Substitutions in a minibinder against a CENP-V/GFA domain-containing protein

The target is a CENP-V/GFA domain-containing protein, or possibly one domain of it.

Target sequence: MATAHYHGSCQCGSVSFEVDADLDHTVICNCSRCKRLGSTLAFAPREKFTLLSGEDKLSEYLFNKHKIHHFFCSTCGIESFAYADGPDGTPMVAVNANCLDGVDPRALKSQAFDGAAA

Starting minibinder sequence: QPYKFVEKWLGDSKKKKEALRIIARIIMRLYPGDIEYQQWQLAFFAIELSKIKPKHAKKIIKLAKEAEKEGTEEAFKNLYRVLKAIAKKDQ

This is the structural model for those sequences.
């Protein structure tokens, strides 16, 4: 349950942000968009998320009932975060953990899995 | 089934997993066909349930069953608010 502070960005660096997120609880969503993106999502309240740069580089994508606002960099194509409301209406963000500096989600998963097997 | 991958956040608690399954049914009823939104809402609930001590799981099952019977979005929102409150105290 450890919330920590992270900096993240798209691939080219034009879109950058910081967020307080708990990487012990990440999701690989299997909806039609997320399965194609291959993203690993970490969730946080929007008040713990700050867009630092690249607002003018963001493209928004919505589908289905338009409840989740997907944002991707218009230059490099990387979707580093999305917005939606939580069940009680709290504004929430999902960040792509693959976009966080100093974090390798595959290494964290491998390390935790190896530890459990020992 | 969308709830299966987040069930492992609940450890060995069969009662927490039962609560999550009831919540998943509510979510599917309220937001039919919106798979992505369903999975986000379910993840939010599973995160709060992961913070709650097992001793509260029977109460949460009862509250989830009541919300399912009521069948309204307001009952669903209230269920989440109660879970957040319990989770905050248990942290």
């Amino acid at each position: 349950m450890a919330t920590a502070h992270y900096h993240g960005s798209c691939q080219c660096g034009s879109v950058s942000f910081e967020v307080d997120a708990d990487l012990d609880h990440t999701v690989i969503c299997n909806c039609s968009r997320c399965k194609r993106l291959g993203s690993t999502l970490a969730f946080a309240p929007r008040e713990k998320f700050t867009l630092l740069s690249g607002e003018d580089k963001l493209s928004e994508y919505l589908f289905n009932k338009h409840k989740i606002h997907h944002f991707f960099c218009s230059t490099c194509g990387i979707e580093s975060f999305a917005y939606a409301d939580g069940p009680d209406g709290t504004p929430m963000v999902a960040v792509n953990a693959n976009c966080l500096d100093g974090v390798d989600p595959r290494a964290l998963k491998s390390q935790a899995f190896d530890g459990a097997a020992a | 089934q969308p709830y299966k991958f987040v069930e492992k956040w609940l450890g060995d608690s069969k009662k927490k997993k039962e609560a999550l399954r009831i919540i998943a049914r509510i979510i599917m009823r309220l937001y039919p066909g919106d798979i992505e939104y369903q999975q986000w809402q379910l993840a939010f609930f599973a995160i709060e349930l992961s913070k709650i001590k097992p001793k509260h799981a029977k109460k949460i099952i009862k509250l989830a069953k009541e919300a399912e019977k009521e069948g309204t979005e307001e009952a669903f929102k209230n269920l989440y608010r109660v879970l957040k409150a319990i989770a905050k105290k248990d942290q």

All structures and binding effects described here are computed predictions, and none has been measured.

The first trial makes D34G/Q41K in the binder, and it underperforms in silico against the starting design, which remains the incumbent, the best design so far. Binder Asp34, in a loop, hydrogen-bonds to target Asn64 and rests against Lys65, whereas glycine only grazes Asn64. In binder helix 3, Lys41 keeps the contact of Gln41 with target Pro87 but loses its hydrogen bond to the Asp85 backbone. Either loss could be responsible.

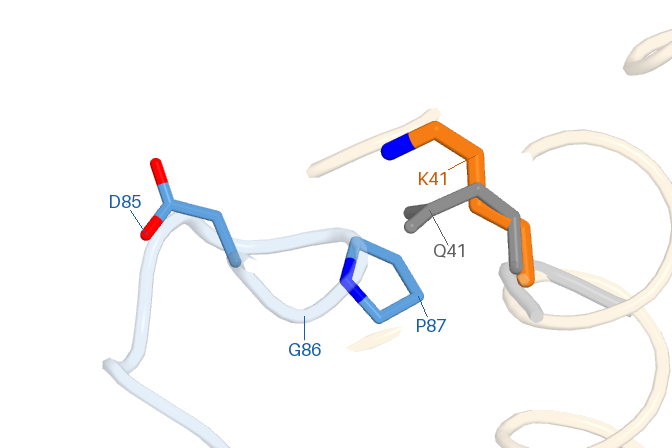
Q41K beside target Asp85, Gly86 and Pro87, with the old side chain in gray, the new one in orange and target residues in blue. Dashes in these pictures mark polar contacts in a single prediction; the discussion ignores those that don't recur across predictions.

With Q39F/D90N, predicted binding is about the same, so the incumbent stays. Binder Gln39, in helix 3, hydrogen-bonds to the side chain and backbone of target Asn30. Phenylalanine gives up these bonds but lies against target Val27, Cys29, Leu41, Phe43 and Phe113, which suggests an even trade of polar contacts for hydrophobic ones. Binder position 90 has no lasting contact with either residue.

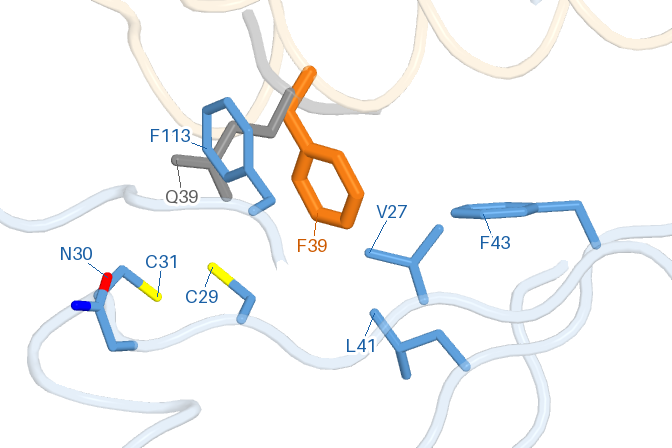
Q39F with target Val27, Cys29, Asn30, Leu41, Phe43 and Phe113.

D34F is predicted to bind more weakly. The ring reaches target Lys65 and Lys67 but cannot replace the aspartate's hydrogen bond to Asn64, and the backbone of binder Gly33 loses its bond to that residue too. This loop appears to need polar pairing more than bulk.

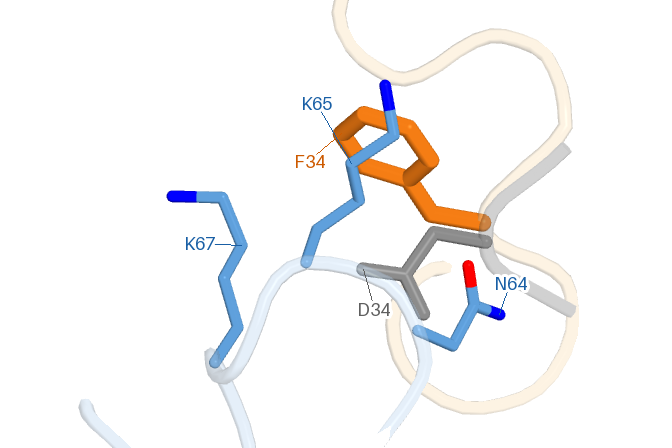
D34F with target Asn64, Lys65 and Lys67.

The next trial, E36Y, makes the modelled interface deteriorate sharply. Binder Glu36, in helix 3, fits against target Cys31, Phe63 and Ile68 and hydrogen-bonds to His70. Tyrosine retains only Cys31 and Phe63, while binder Gly33, Tyr37 and Gln39 each lose a contact. A rigid ring probably cannot reach His70 without disturbing its neighbors.

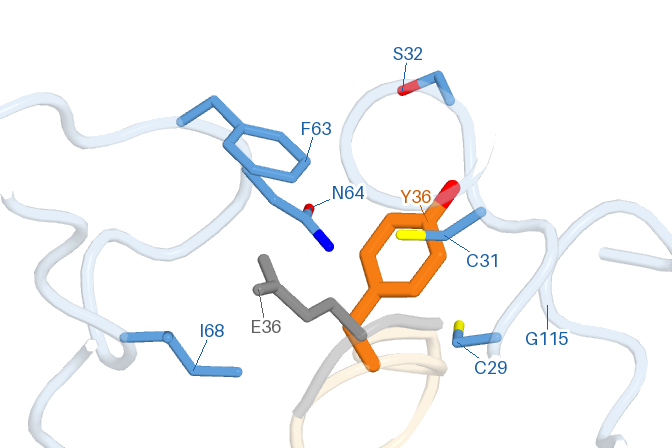
E36Y among target Cys29, Cys31, Phe63, Asn64 and Ile68.

For F45M/K84M, predicted binding is weaker. Binder Phe45, in helix 3, leans on target Pro87, and binder Lys84, in helix 5, forms a salt bridge with target Asp88. Each methionine scarcely reaches the corresponding partner, and binder Gln39 also loses its bonds to target Asn30. The missing charge pair is a plausible cause, but the two substitutions cannot be separated.

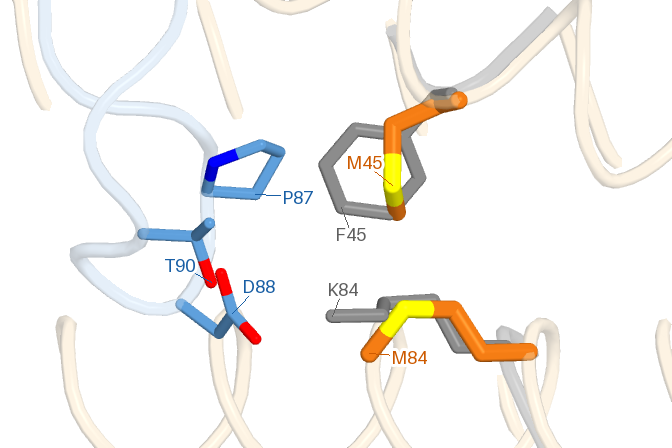
K84M and F45M near target Pro87, Asp88 and Thr90.

F5A outperforms the starting design in silico and becomes the incumbent. In binder helix 1, Phe5 lies against target Val27, whereas Ala5 meets target Phe113. Binder Val6 and Gln39 also gain contact with Phe113, and binder Lys8 with target Gln111. Removing the ring may let this stretch of the target settle closer to the helix. Similar contacts appear in earlier trials that bring no gain, however, so they are not the whole explanation.

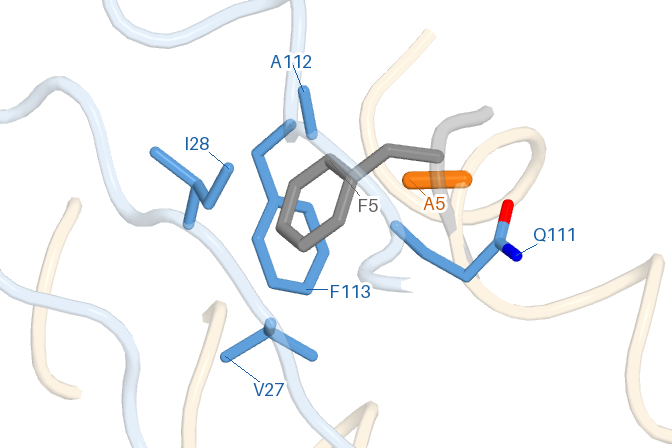
F5A with target Val27, Ile28, Gln111, Ala112 and Phe113.

Against the new incumbent, F44Y leaves predicted binding essentially unchanged and is not kept. At this helix 3 position, both rings touch target Phe43, Gly86, Pro87 and Met92. The added hydroxyl finds no hydrogen-bond partner on the target, so it seems to be tolerated without contributing.

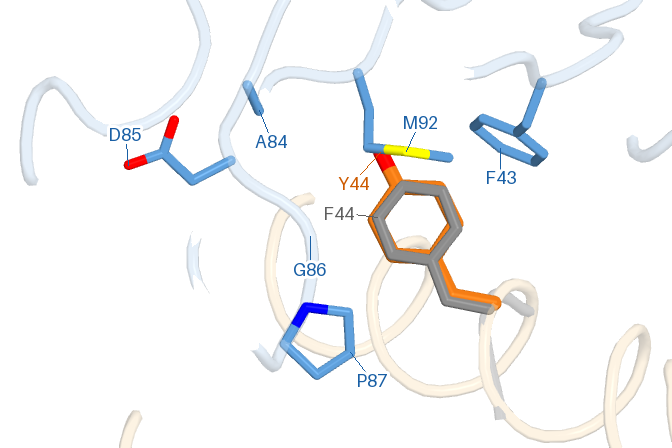
F44Y with target Phe43, Gly86, Pro87 and Met92.

Y37M/Q39K performs on a par with the incumbent in silico and is set aside. In binder helix 3, Met37 covers target Lys67 and Ile68 as Tyr37 does, suggesting that an aromatic ring is not essential there. Binder Lys39 keeps the contact with target Phe113 and hydrogen-bonds to Asn30, a dual role that suits a long chain with a polar tip.

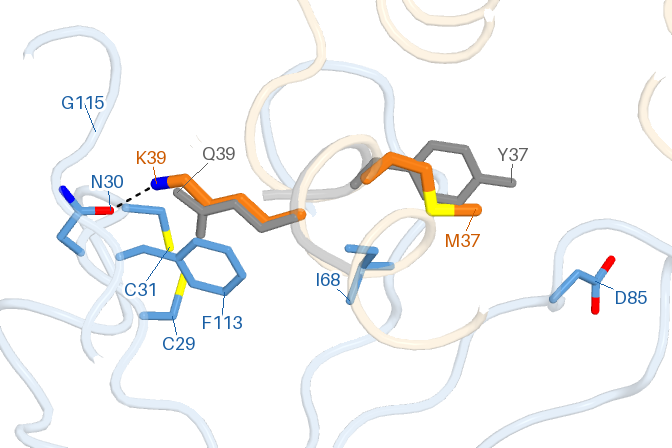
Q39K and Y37M with target Cys29, Asn30, Ile68, Asp85 and Phe113.

D34N makes no appreciable difference to predicted binding, and the incumbent holds. Binder Asn34 gives up the contact with target Lys65 but still hydrogen-bonds to Asn64, now through that residue's backbone. Taken with the glycine and phenylalanine variants, this implies that the bond matters more than the negative charge.

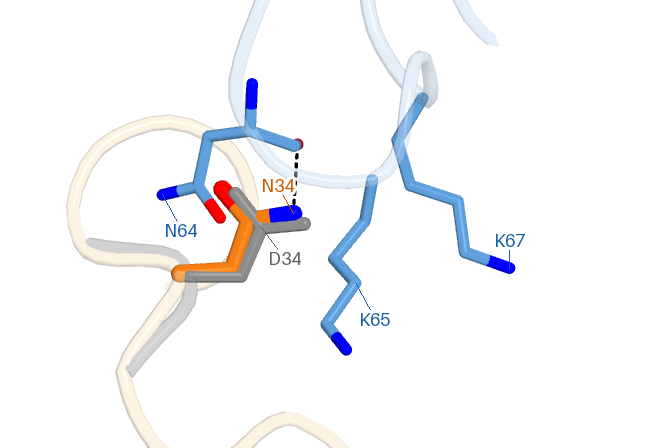
D34N with target Asn64, Lys65 and Lys67.

G33D/Q39M is predicted to bind about as tightly as the incumbent and is not carried forward. Binder loop residue 33 bonds to target Asn64 through its own backbone, which aspartate does just as glycine does. Binder Met39 adds target Val27 and Cys29 to the existing Phe113 contact. As with phenylalanine here, wider hydrophobic coverage brings no net gain.

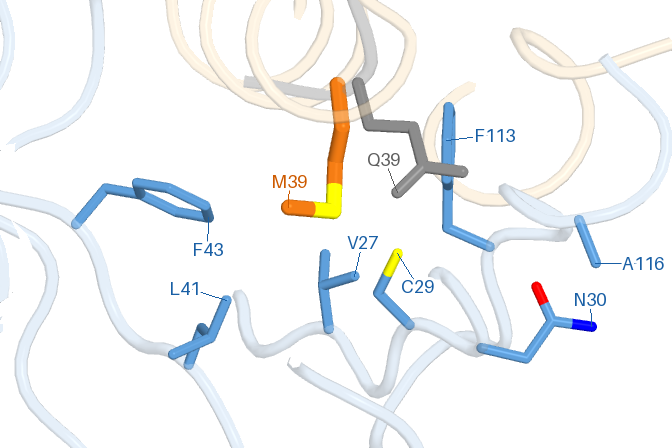
Q39M with target Val27, Cys29, Asn30 and Phe113.

The pair A5F/D12S underperforms in silico. The restored binder Phe5 finds no stable partner, binder Val6 parts from target Phe113, and binder Lys8 parts from target Gln111. Binder loop position 12 has no persistent contact before or after. Serine could have an indirect effect, but the result agrees with F5A alone in favoring a small residue at position 5.

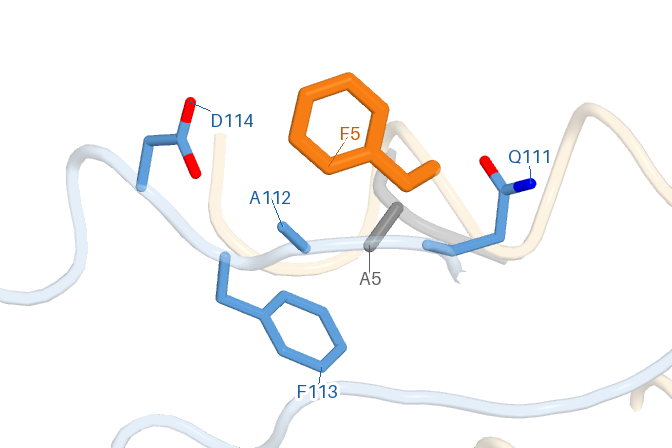
A5F beside target Gln111, Ala112, Phe113 and Asp114.

With Q1K/W9Y, the modelled interface deteriorates. Binder Trp9, in helix 1, spreads across target His25, Thr26, Val27 and Gln111. The smaller tyrosine gains a hydrogen bond to the Thr26 backbone but no longer covers Val27. At the binder's N-terminus, lysine loses only a faint contact with target Asp114. Reduced coverage at position 9 is the likelier cause, although it is not tested alone.

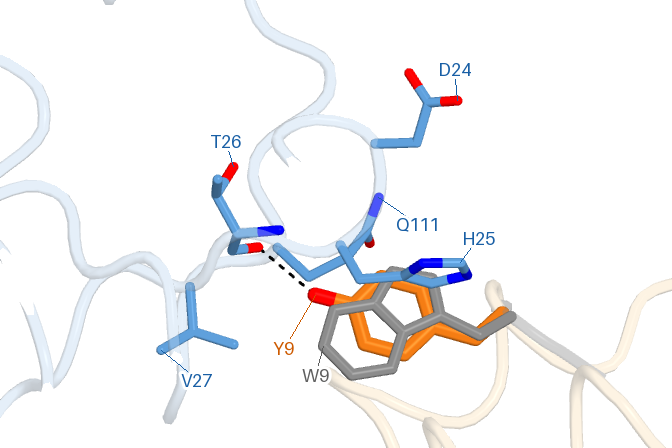
W9Y with target Asp24, His25, Thr26, Val27 and Gln111.

E36R/F76A comes out level with the incumbent in silico and is not adopted. Despite the reversed charge, binder Arg36 touches target Cys31, Phe63 and Ile68 and keeps the hydrogen bond to His70. Histidine can donate or accept such bonds, so flexibility and a polar tip may be what glutamate and arginine offer that tyrosine does not. In binder helix 5, Ala76 drops the contact with target Pro87 at no evident net cost.

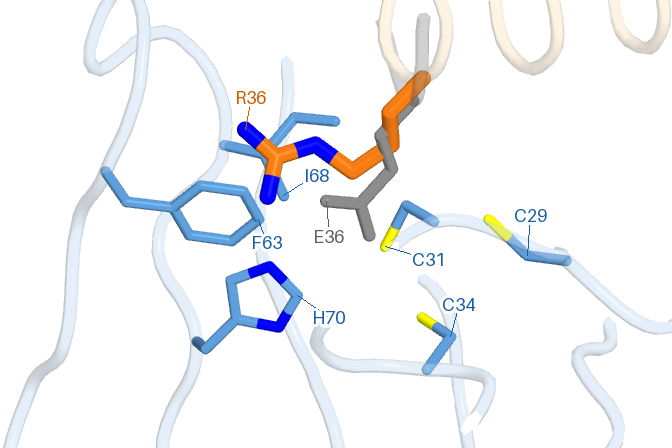
E36R with target Cys29, Cys31, Phe63, Ile68 and His70.

Predicted binding is weaker with Q39A. Binder Gln39 reaches target Phe113, while alanine merely brushes Cys29, and binder Val6 loses Phe113 as well. Since designs with phenylalanine, lysine or methionine here all hold their ground, the position seems to need enough side chain to span the gap, whether polar or not.

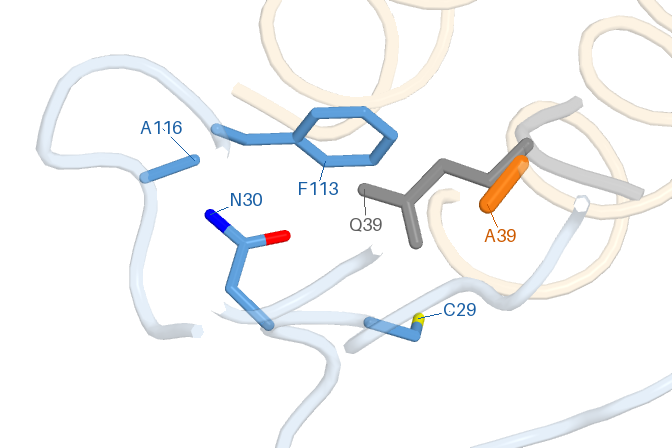
Q39A with target Cys29, Asn30, Phe113 and Ala116.

P2V/K77L is predicted to bind more weakly than the incumbent. In binder helix 1, Val2 makes fuller contact with target Phe113 than proline does, and in helix 5, Leu77 still touches target Asp88. These contacts do not explain the decline. Removing a positive charge near Asp88 may contribute, as may losing a proline that suits the start of a helix.

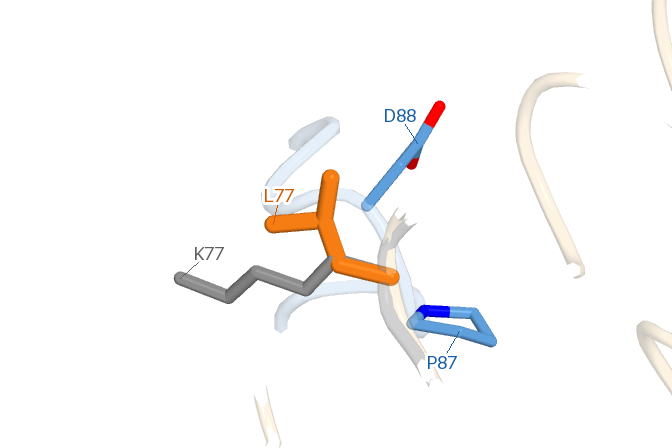
K77L beside target Pro87 and Asp88.

G33E/Q41A neither raises nor lowers predicted binding appreciably, leaving the incumbent in place. Binder Glu33 keeps the backbone bond to target Asn64 and adds a salt bridge with Lys65. Binder Ala41 loses target Asp85 and Pro87, but binder Tyr37 takes up a hydrogen bond to the Asp85 backbone. The gains and losses may cancel.

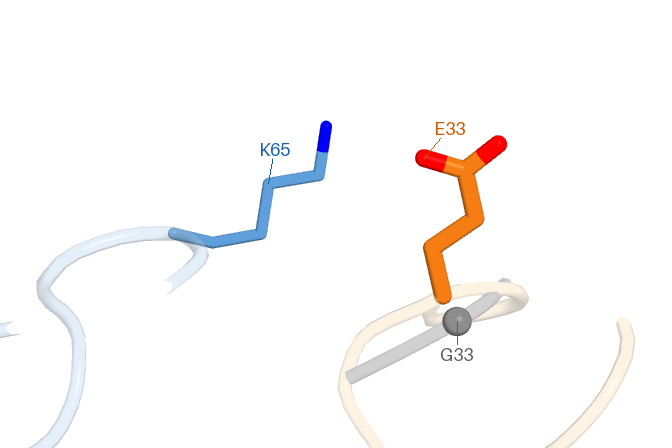
G33E next to target Lys65.

With F44L/F45E, the modelled interface improves, and this design becomes the incumbent. Binder Leu44 keeps target Phe43, Pro87 and Met92 and gives up Gly86, while binder Glu45 still rests on Pro87. Binder Gln39 regains its hydrogen bond to the backbone of target Asn30, though that also happens in trials without a gain. Replacing two adjacent rings may let helix 3 seat more comfortably, but the contacts do not settle this, and neither substitution can be credited alone.

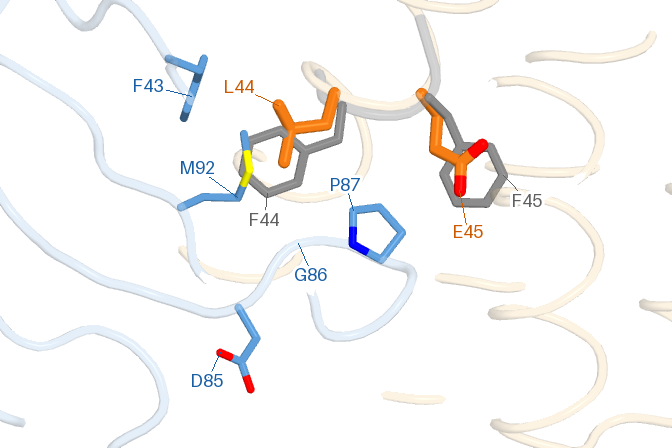
F44L and F45E with target Phe43, Asp85, Gly86, Pro87 and Met92.

The best design overall carries F5A/F44L/F45E. It is predicted to bind more tightly than the starting design, and its interface is modelled with confidence.

Final minibinder sequence: QPYKAVEKWLGDSKKKKEALRIIARIIMRLYPGDIEYQQWQLALEAIELSKIKPKHAKKIIKLAKEAEKEGTEEAFKNLYRVLKAIAKKDQ

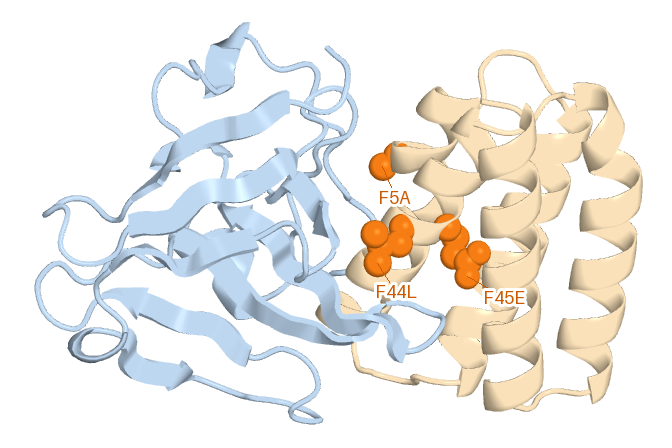
The whole final complex, with the target in pale blue, the binder in pale orange and the side chains that differ from the start as orange spheres.

Against this target, the predictions favor an interface built around binder helix 3. Its Trp40, never substituted, fills a largely hydrophobic site that includes target Phe43, Ile68, Ala82, Ala84, Met92 and Ala94. Binder position 36 suits a long, flexible side chain that can hydrogen-bond to target His70, and position 39 needs enough length to reach target Asn30 or Phe113. Tyrosine or methionine at binder position 37 covers target Ile68. Near target Pro87, binder Leu44 with Glu45 is preferred to two phenylalanines.

At the edges, the predictions favor a small residue at binder position 5, near target Phe113, and aspartate or asparagine at 34, facing target Asn64. Less certainly, because the evidence comes from paired substitutions, they favor keeping binder Trp9 over target His25 and Val27, and binder Lys77 and Lys84 beside target Asp88. They argue against tyrosine at binder position 36 above all, and also against phenylalanine at 5 or 34 and alanine at 39. Extra hydrophobic contact alone does not reliably strengthen predicted binding.